Side-chain swaps in a nanobody against a bacterial flavodoxin reductase

The surface this nanobody covers is mostly loop, with a neighbouring phenylalanine and tyrosine in the middle and a short polar helix at one edge. The target belongs to flavodoxin reductase (ferredoxin-NADPH reductase) family 1. All structures and binding outcomes here came from computation, with nothing measured experimentally.

Target: MDHVLSTARAQGWPEDRLHYEFFGTVVVKTDQDQSFRVKLASSGRIILVPQEKTVVQALAAAGVEVPTSCEQGVCGTCLTRVLEGEPDHKDFYLTTAEQAANDQFMPCCSRSKSPMLVLDL

Starting nanobody: QVQLQESGGGLVQPGGSLRLSCAASGDTTGVHAVGWYRQAPGHQRELVAVKAETGRTMYTESVKGRFTISRDNARKMVYLQMNSLKPEDTAVYYCNAFQALYIGGRRYDYYYWGQGTQVTVSS

The predicted pose of the binder on its target:
């Protein structure tokens, strides 16, 4: 019963401490986007991206404009270089290989896995 | 070049179902996203559903839970299963494919559209 139900990978927590039990309980995982910060390489300015705003929206609120068109992640207009950090890609524009390189992302729809992204802005 | 041809449209009663098909031909190498758009008279063409090669999908809000996009790469087919159809779903539906090719180290973007298939939901 402490079988590790494929739980886990690193021993205490299968993969990153996720654990799952399905009998007797509906496990509702709330995968919420978390807030994170973006740093503008040109000025060093750091801008908070709260959970409820896209990166484009947070930048606009801080007076920084990024070109947009579709704002749905399909057109590539907002594509932005990432100098440091690990994006959480949610776009439909970049190929699998391009997403894996993590050196660009779509701020109109994508977010961050790391606490900060440094953008070439 | 990629050519797209839609089929499966038609007249259906409210609450009914249709399955749209989109056959791709030509060189589909580098097609990494496929989708469905629709255009009703007097309106702009709007995104209905999109599917990336990564498996990620997105649907416009009015069709979530009722429509499903799928892709069969071996047969070069894209599908849109439409359930619980409403009069508001009446439109010409267009298949779309997005191809990214690297030529000489540069990325080139190509967008392809079918000719459209009419879906009419009326009693």
């Amino acid at each position: 019963m402490d079988h590790v139900l494929s739980t886990a990978r690193a021993q205490g927590w299968p993969e990153d401490r996720l654990h799952y039990e399905f009998f007797g309980t509906v496990v509702v995982k709330t995968d919420q986007d978390q807030s994170f910060r973006v740093k503008l390489a040109s000025s060093g300015r750091i801008i908070l991206v709260p959970q409820e705003k896209t990166v484009v929206q947070a930048l606009a609120a801080a007076g920084v404009e990024v070109p947009t068109s579709c704002e749905q992640g399909v057109c590539g207009t907002c594509l932005t270089r990432v100098l440091e950090g690990e994006p959480d890609h949610k776009d439909f524009y970049l190929t699998t290989a391009e997403q894996a390189a993590n050196d660009q992302f779509m701020p109109c729809c994508s977010r961050s896995k790391s606490p900060m992204l440094v953008l070439d802005l | 070049q990629v050519q797209l041809q839609e089929s499966g449209g038609g007249l259906v009663q409210p609450g009914g179902s249709l399955r749209l098909s989109c056959a791709a031909s030509g060189d589909t190498t580098g097609v990494h996203a496929v989708g469905w758009y629709r255009q009703a008279p007097g309106h702009q063409r709007e995104l209905v559903a999109v599917k990336a090669e990564t498996g990620r999908t997105m649907y416009t809000e009015s069709v979530k839970g009722r429509f499903t996009i799928s892709r069969d790469n071996a047969r070069k087919m894209v599908y849109l299963q439409m359930n619980s159809l409403k009069p508001e779903d009446t439109a010409v539906y267009y298949c779309n494919a997005f191809q990214a090719l690297y030529i000489g180290g540069r990325r080139y973007d190509y967008y392809y559209w079918g000719q459209g298939t009419q879906v009419t939901v009326s009693s």

Numbering is sequential along each chain, without an antibody scheme. In the starting model, the binder's CDR2 lay against target F92 and T96, its CDR3 against Y93 and E98, and H32 of its CDR1 hydrogen-bonded to the Y93 backbone. All swaps were in the binder, each made on the best design so far.

The candidate with E53->S + R107->L was predicted to underperform the starting design by a wide margin. E53 had hydrogen-bonded to target T96, while R107 had bonded to the Y93 backbone and formed a salt bridge with E98. The variant could not be placed reliably, so its contacts are unknown and neither swap can be blamed alone.

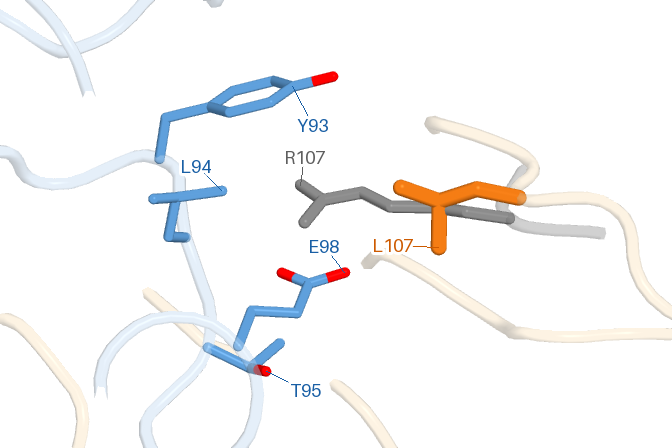
R107->L near target Y93 and E98, overlaid on the earlier pose, with the old side chain gray, the new one orange and target residues blue. These views use one predicted model apiece and draw its polar contacts as dashes; the discussion ignores those that don't recur across predictions.

The predicted affinity of the F98->L variant came out ahead of the starting design. Both side chains at this CDR3 position rested against target Y93, but with leucine the binder shifted and its framework residue L47 reached target Q72. The smaller hydrophobic group may have let it settle more closely. This swap was kept.

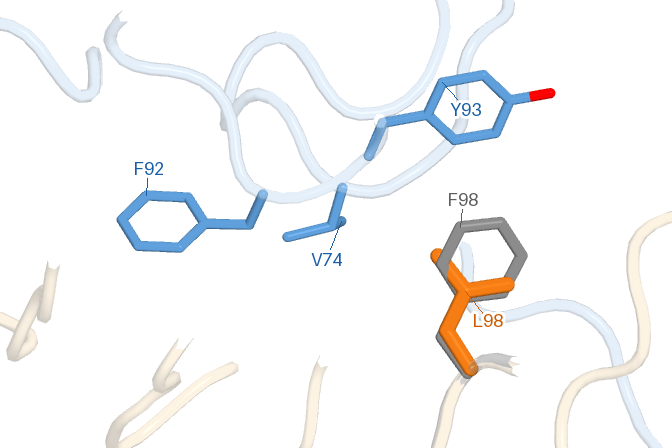
F98->L beside target V74, F92 and Y93.

When E53->L + Y111->M was introduced into the best design so far, modelled binding declined sharply. E53 had been bonded to target T96, and Y111 in CDR3 to the V74 backbone. Neither replacement held a lasting contact, and as the binder moved, its L98 left target Y93. Losing polar anchors on both loops at once probably cost too much.

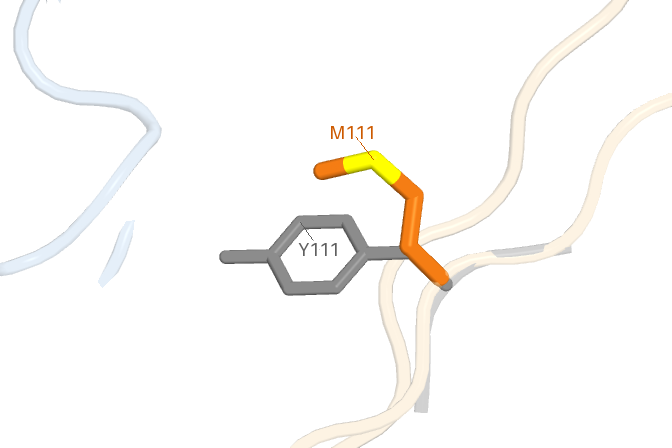
Y111->M, with no target residue close enough to draw.

E53->D alone was expected to leave the binder about as able to bind. The shorter acid gave up the hydrogen bonds and only grazed target T96, while a shift brought binder T54 against target Q99. Those bonds therefore looked dispensable, or at least replaceable. E53 stayed.

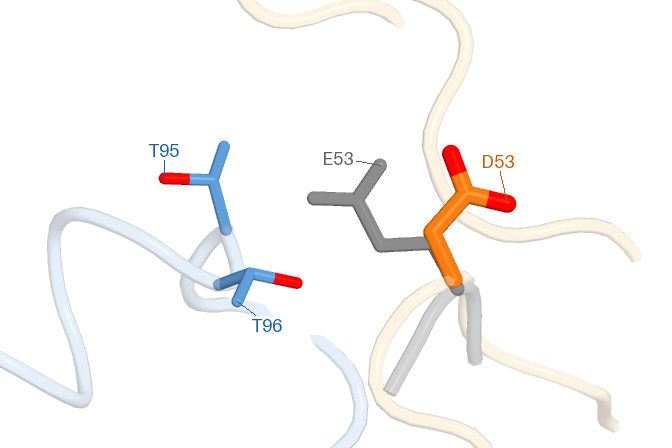
E53->D next to target T95 and T96.

The binder with L98->I was predicted to underperform the best design so far. Leucine had leaned on target Y93, whereas isoleucine only brushed V74 and F92 in a shifted pose. The two are the same size, so branching nearer the backbone probably gave the wrong shape for reaching the ring.

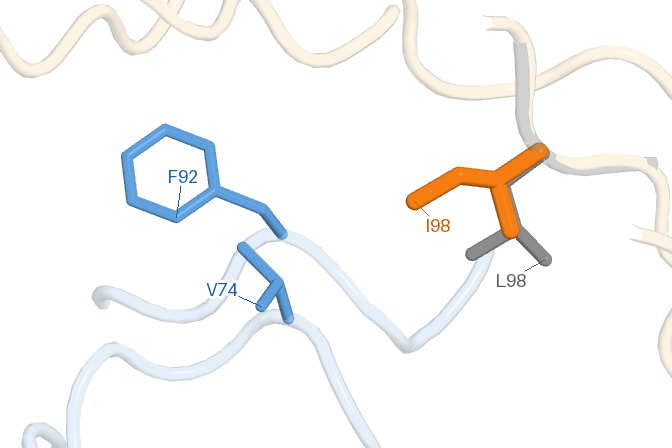
L98->I near target V74 and F92.

The computed affinity of the R106->E variant came out roughly even. Neither residue at this CDR3 position stayed in touch with the target, which may be why a full charge reversal mattered so little. It was not kept.

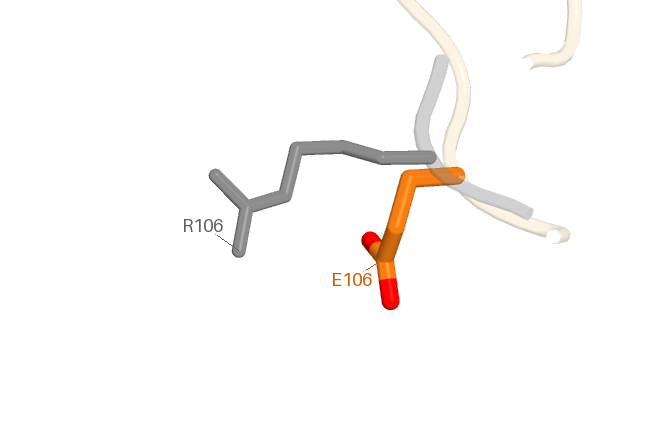
R106->E, with no target residue nearby.

With V31->I + E53->D introduced, predicted binding held steady. Position 31 in CDR1 had no regular contact before or after. D53 behaved as it had alone, skimming target T96 while binder T54 picked up Q99. Neither swap was retained.

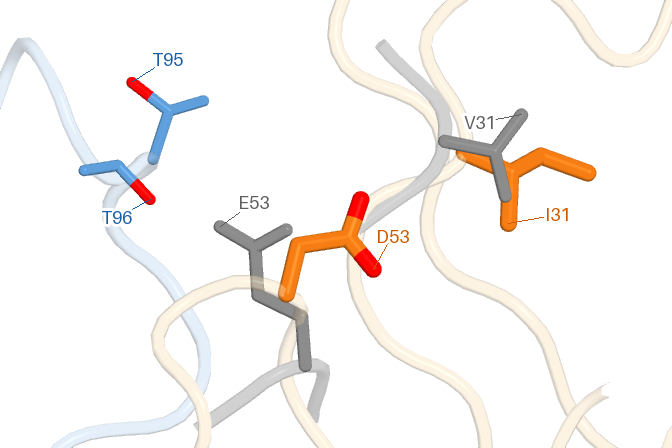
V31->I + E53->D, shown with target T95 and T96.

D109->E + Y111->R was expected to leave the binder better able to bind. E109 kept the aspartate's hydrogen bond and packing with target Y93, and R111 bonded to the V74 backbone as tyrosine had. Binder R107 actually let go of Y93, so the contacts do not explain the gain. Both CDR3 swaps joined L98 in the best design so far.

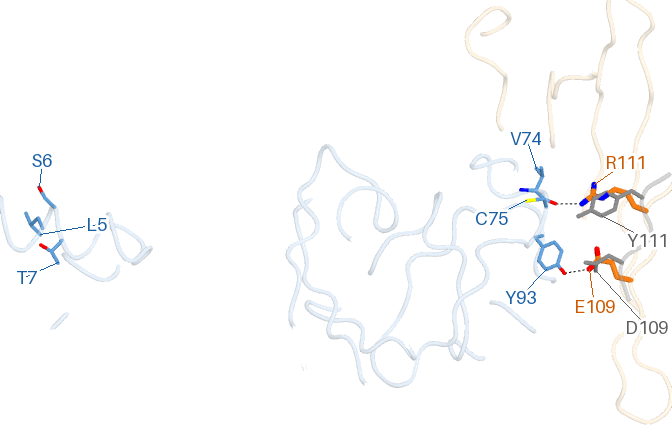
D109->E + Y111->R with target V74, C75 and Y93 among the residues drawn.

The candidate with E53->D + R56->K was predicted to match the best design so far. K56 in CDR2 lay against target K90 and F92 as arginine had, suggesting that either long, basic side chain could serve. D53 again lost its hold on T96, and binder Y102 stopped packing against target E98. The pair was dropped.

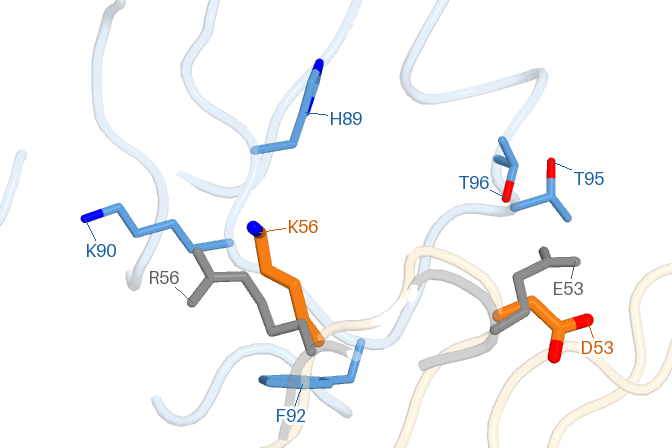
E53->D + R56->K near target K90, F92 and T96.

For the reversion R111->Y, computed affinity came out behind. Tyrosine still bonded to the target V74 backbone, and the shifted pose even returned binder R107 to Y93. This isolated arginine as the better choice alongside E109. Its charge or flexibility may have helped, though the contacts do not show how. R111 stayed.

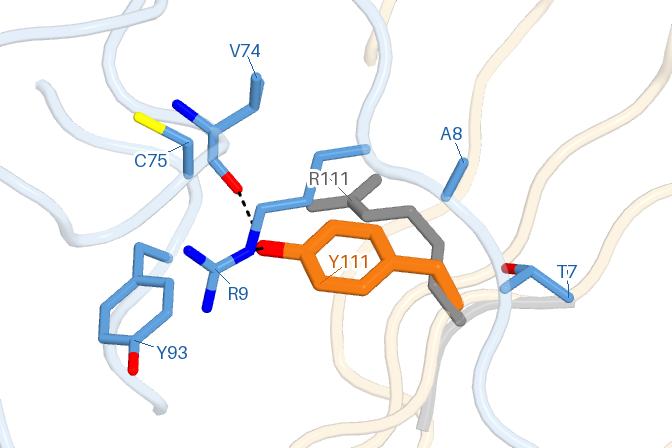
R111->Y with nearby target residues including V74, C75 and Y93.

When A33->V + A52->R was introduced, modelled binding improved. In CDR1, valine packed against target F92, which alanine had hardly reached. In CDR2, arginine kept the old F92 contact and added a salt bridge with D91, plus hydrogen bonds to T96 and the D91 and L94 backbones. Both seemed to fill unused room, with arginine's charged tip well suited to an acid and exposed carbonyls. Neither was tested alone, and both were carried forward.

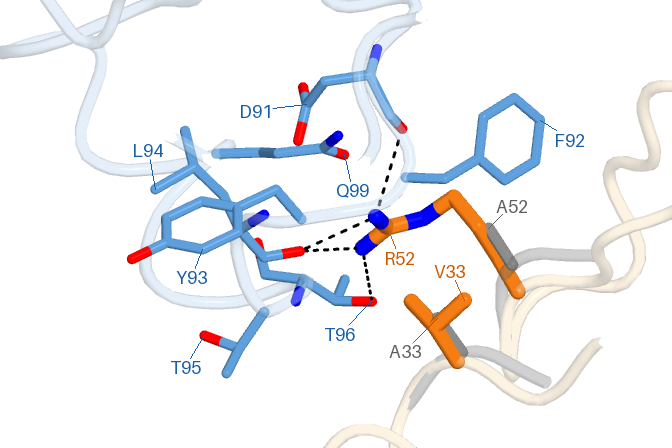
A33->V + A52->R along the target loop from D91 to T96.

V50->F + E109->Y was expected to leave the binder far less able to bind. F50 in CDR2 touched target V74 and F92 as valine had. Y109 still lay against Y93 but traded the hydrogen bond to it for one to E98, and binder R52 lost its bond to T96. The rings may have crowded the interface, though either could have been responsible.

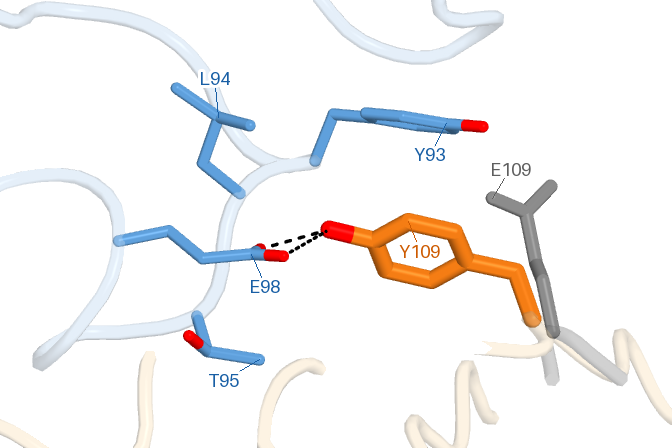
E109->Y near target Y93 and E98.

The binder with L98->R was predicted to underperform the best design so far. Arginine kept leucine's contact with target Y93 and added hydrogen bonds to the V74 and F92 backbones. However, binder R111 lost its own bond to V74, and L47 left target Q72. The newcomer probably competed with R111, and partly burying a charge may have added to the cost.

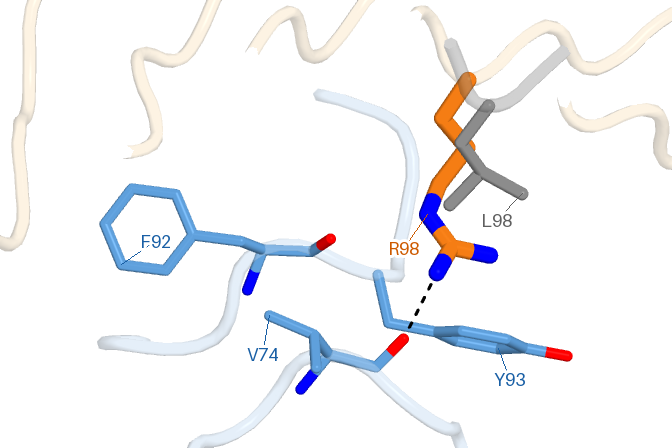
L98->R beside target V74, F92 and Y93.

The predicted affinity of the R107->H variant came out far behind. Arginine had packed against target E98 and formed a salt bridge with it, but histidine, shorter and mostly uncharged, scarcely reached it. The binder shifted and its R52 lost the bond to target T96. This single swap suggested that the salt bridge was a major anchor.

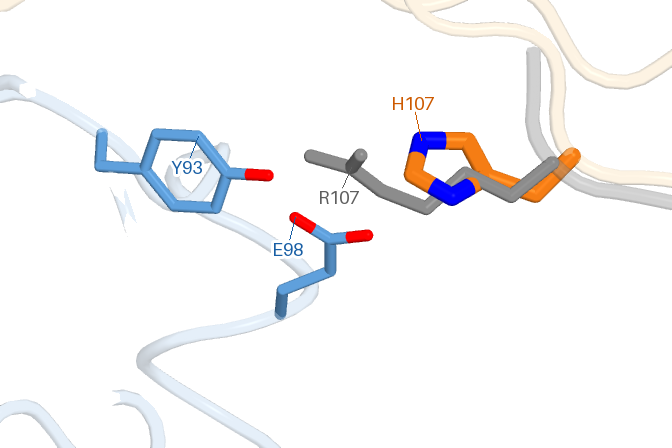
R107->H near target Y93 and E98.

With Y108->R introduced, modelled binding held steady. Despite sitting between two contact residues in CDR3, neither side chain engaged the target consistently, which probably explains the tolerance. Y108 stayed.

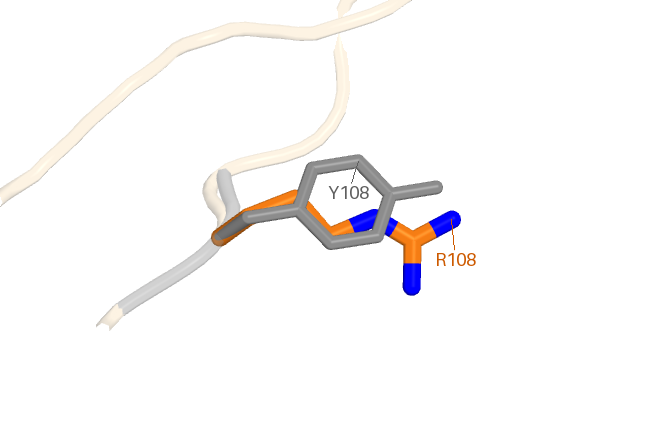
Y108->R, with no target residue within drawing range.

R56->W + L98->I was expected to leave the binder less able to bind. Tryptophan lay against target F92 as arginine had, while isoleucine again left Y93 and only brushed V74 and F92. L98->I had already been unfavorable alone, so this says little against tryptophan itself.

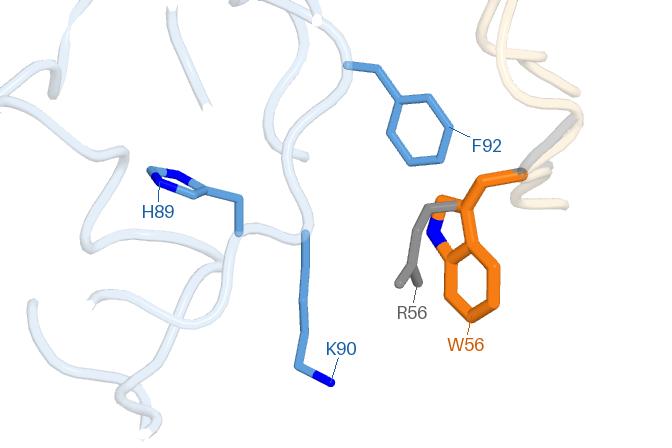
R56->W near target H89, K90 and F92.

The best design overall carried A33->V + A52->R + F98->L + D109->E + Y111->R. It was predicted to bind far better than the starting nanobody, with a confidently modelled interface.

Final nanobody: QVQLQESGGGLVQPGGSLRLSCAASGDTTGVHVVGWYRQAPGHQRELVAVKRETGRTMYTESVKGRFTISRDNARKMVYLQMNSLKPEDTAVYYCNALQALYIGGRRYEYRYWGQGTQVTVSS

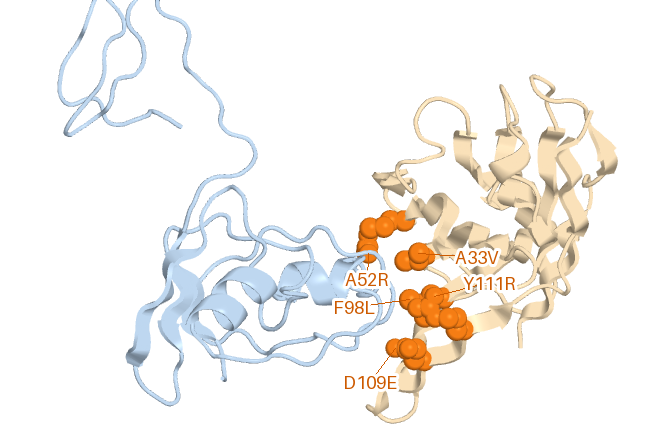
The final complex, with the target pale blue, the binder pale orange and the changed side chains as orange spheres.

For this target, the predictions favor compact hydrophobic packing around F92 and Y93, ringed by long polar side chains. On the binder, that means valines at 33 and 50 against F92, with M58 alongside, and leucine at 98 against Y93. They favor arginine at 107 for target E98 and at 111 for the V74 backbone. Arginine at 52 for D91 and glutamate at 109 for Y93 also belong to the favored design, though each arrived as half of a pair.

Binder positions 31, 106 and 108 tolerated the swaps tried, as did 53 with aspartate and 56 with lysine. The predictions argue against phenylalanine, isoleucine or arginine at 98, histidine at 107 and tyrosine at 111. Removing the acid at 53 or putting rings at 50 and 109 also looks risky, on evidence from paired swaps only. A new hydrogen bond deserves caution when it displaces one the binder already makes.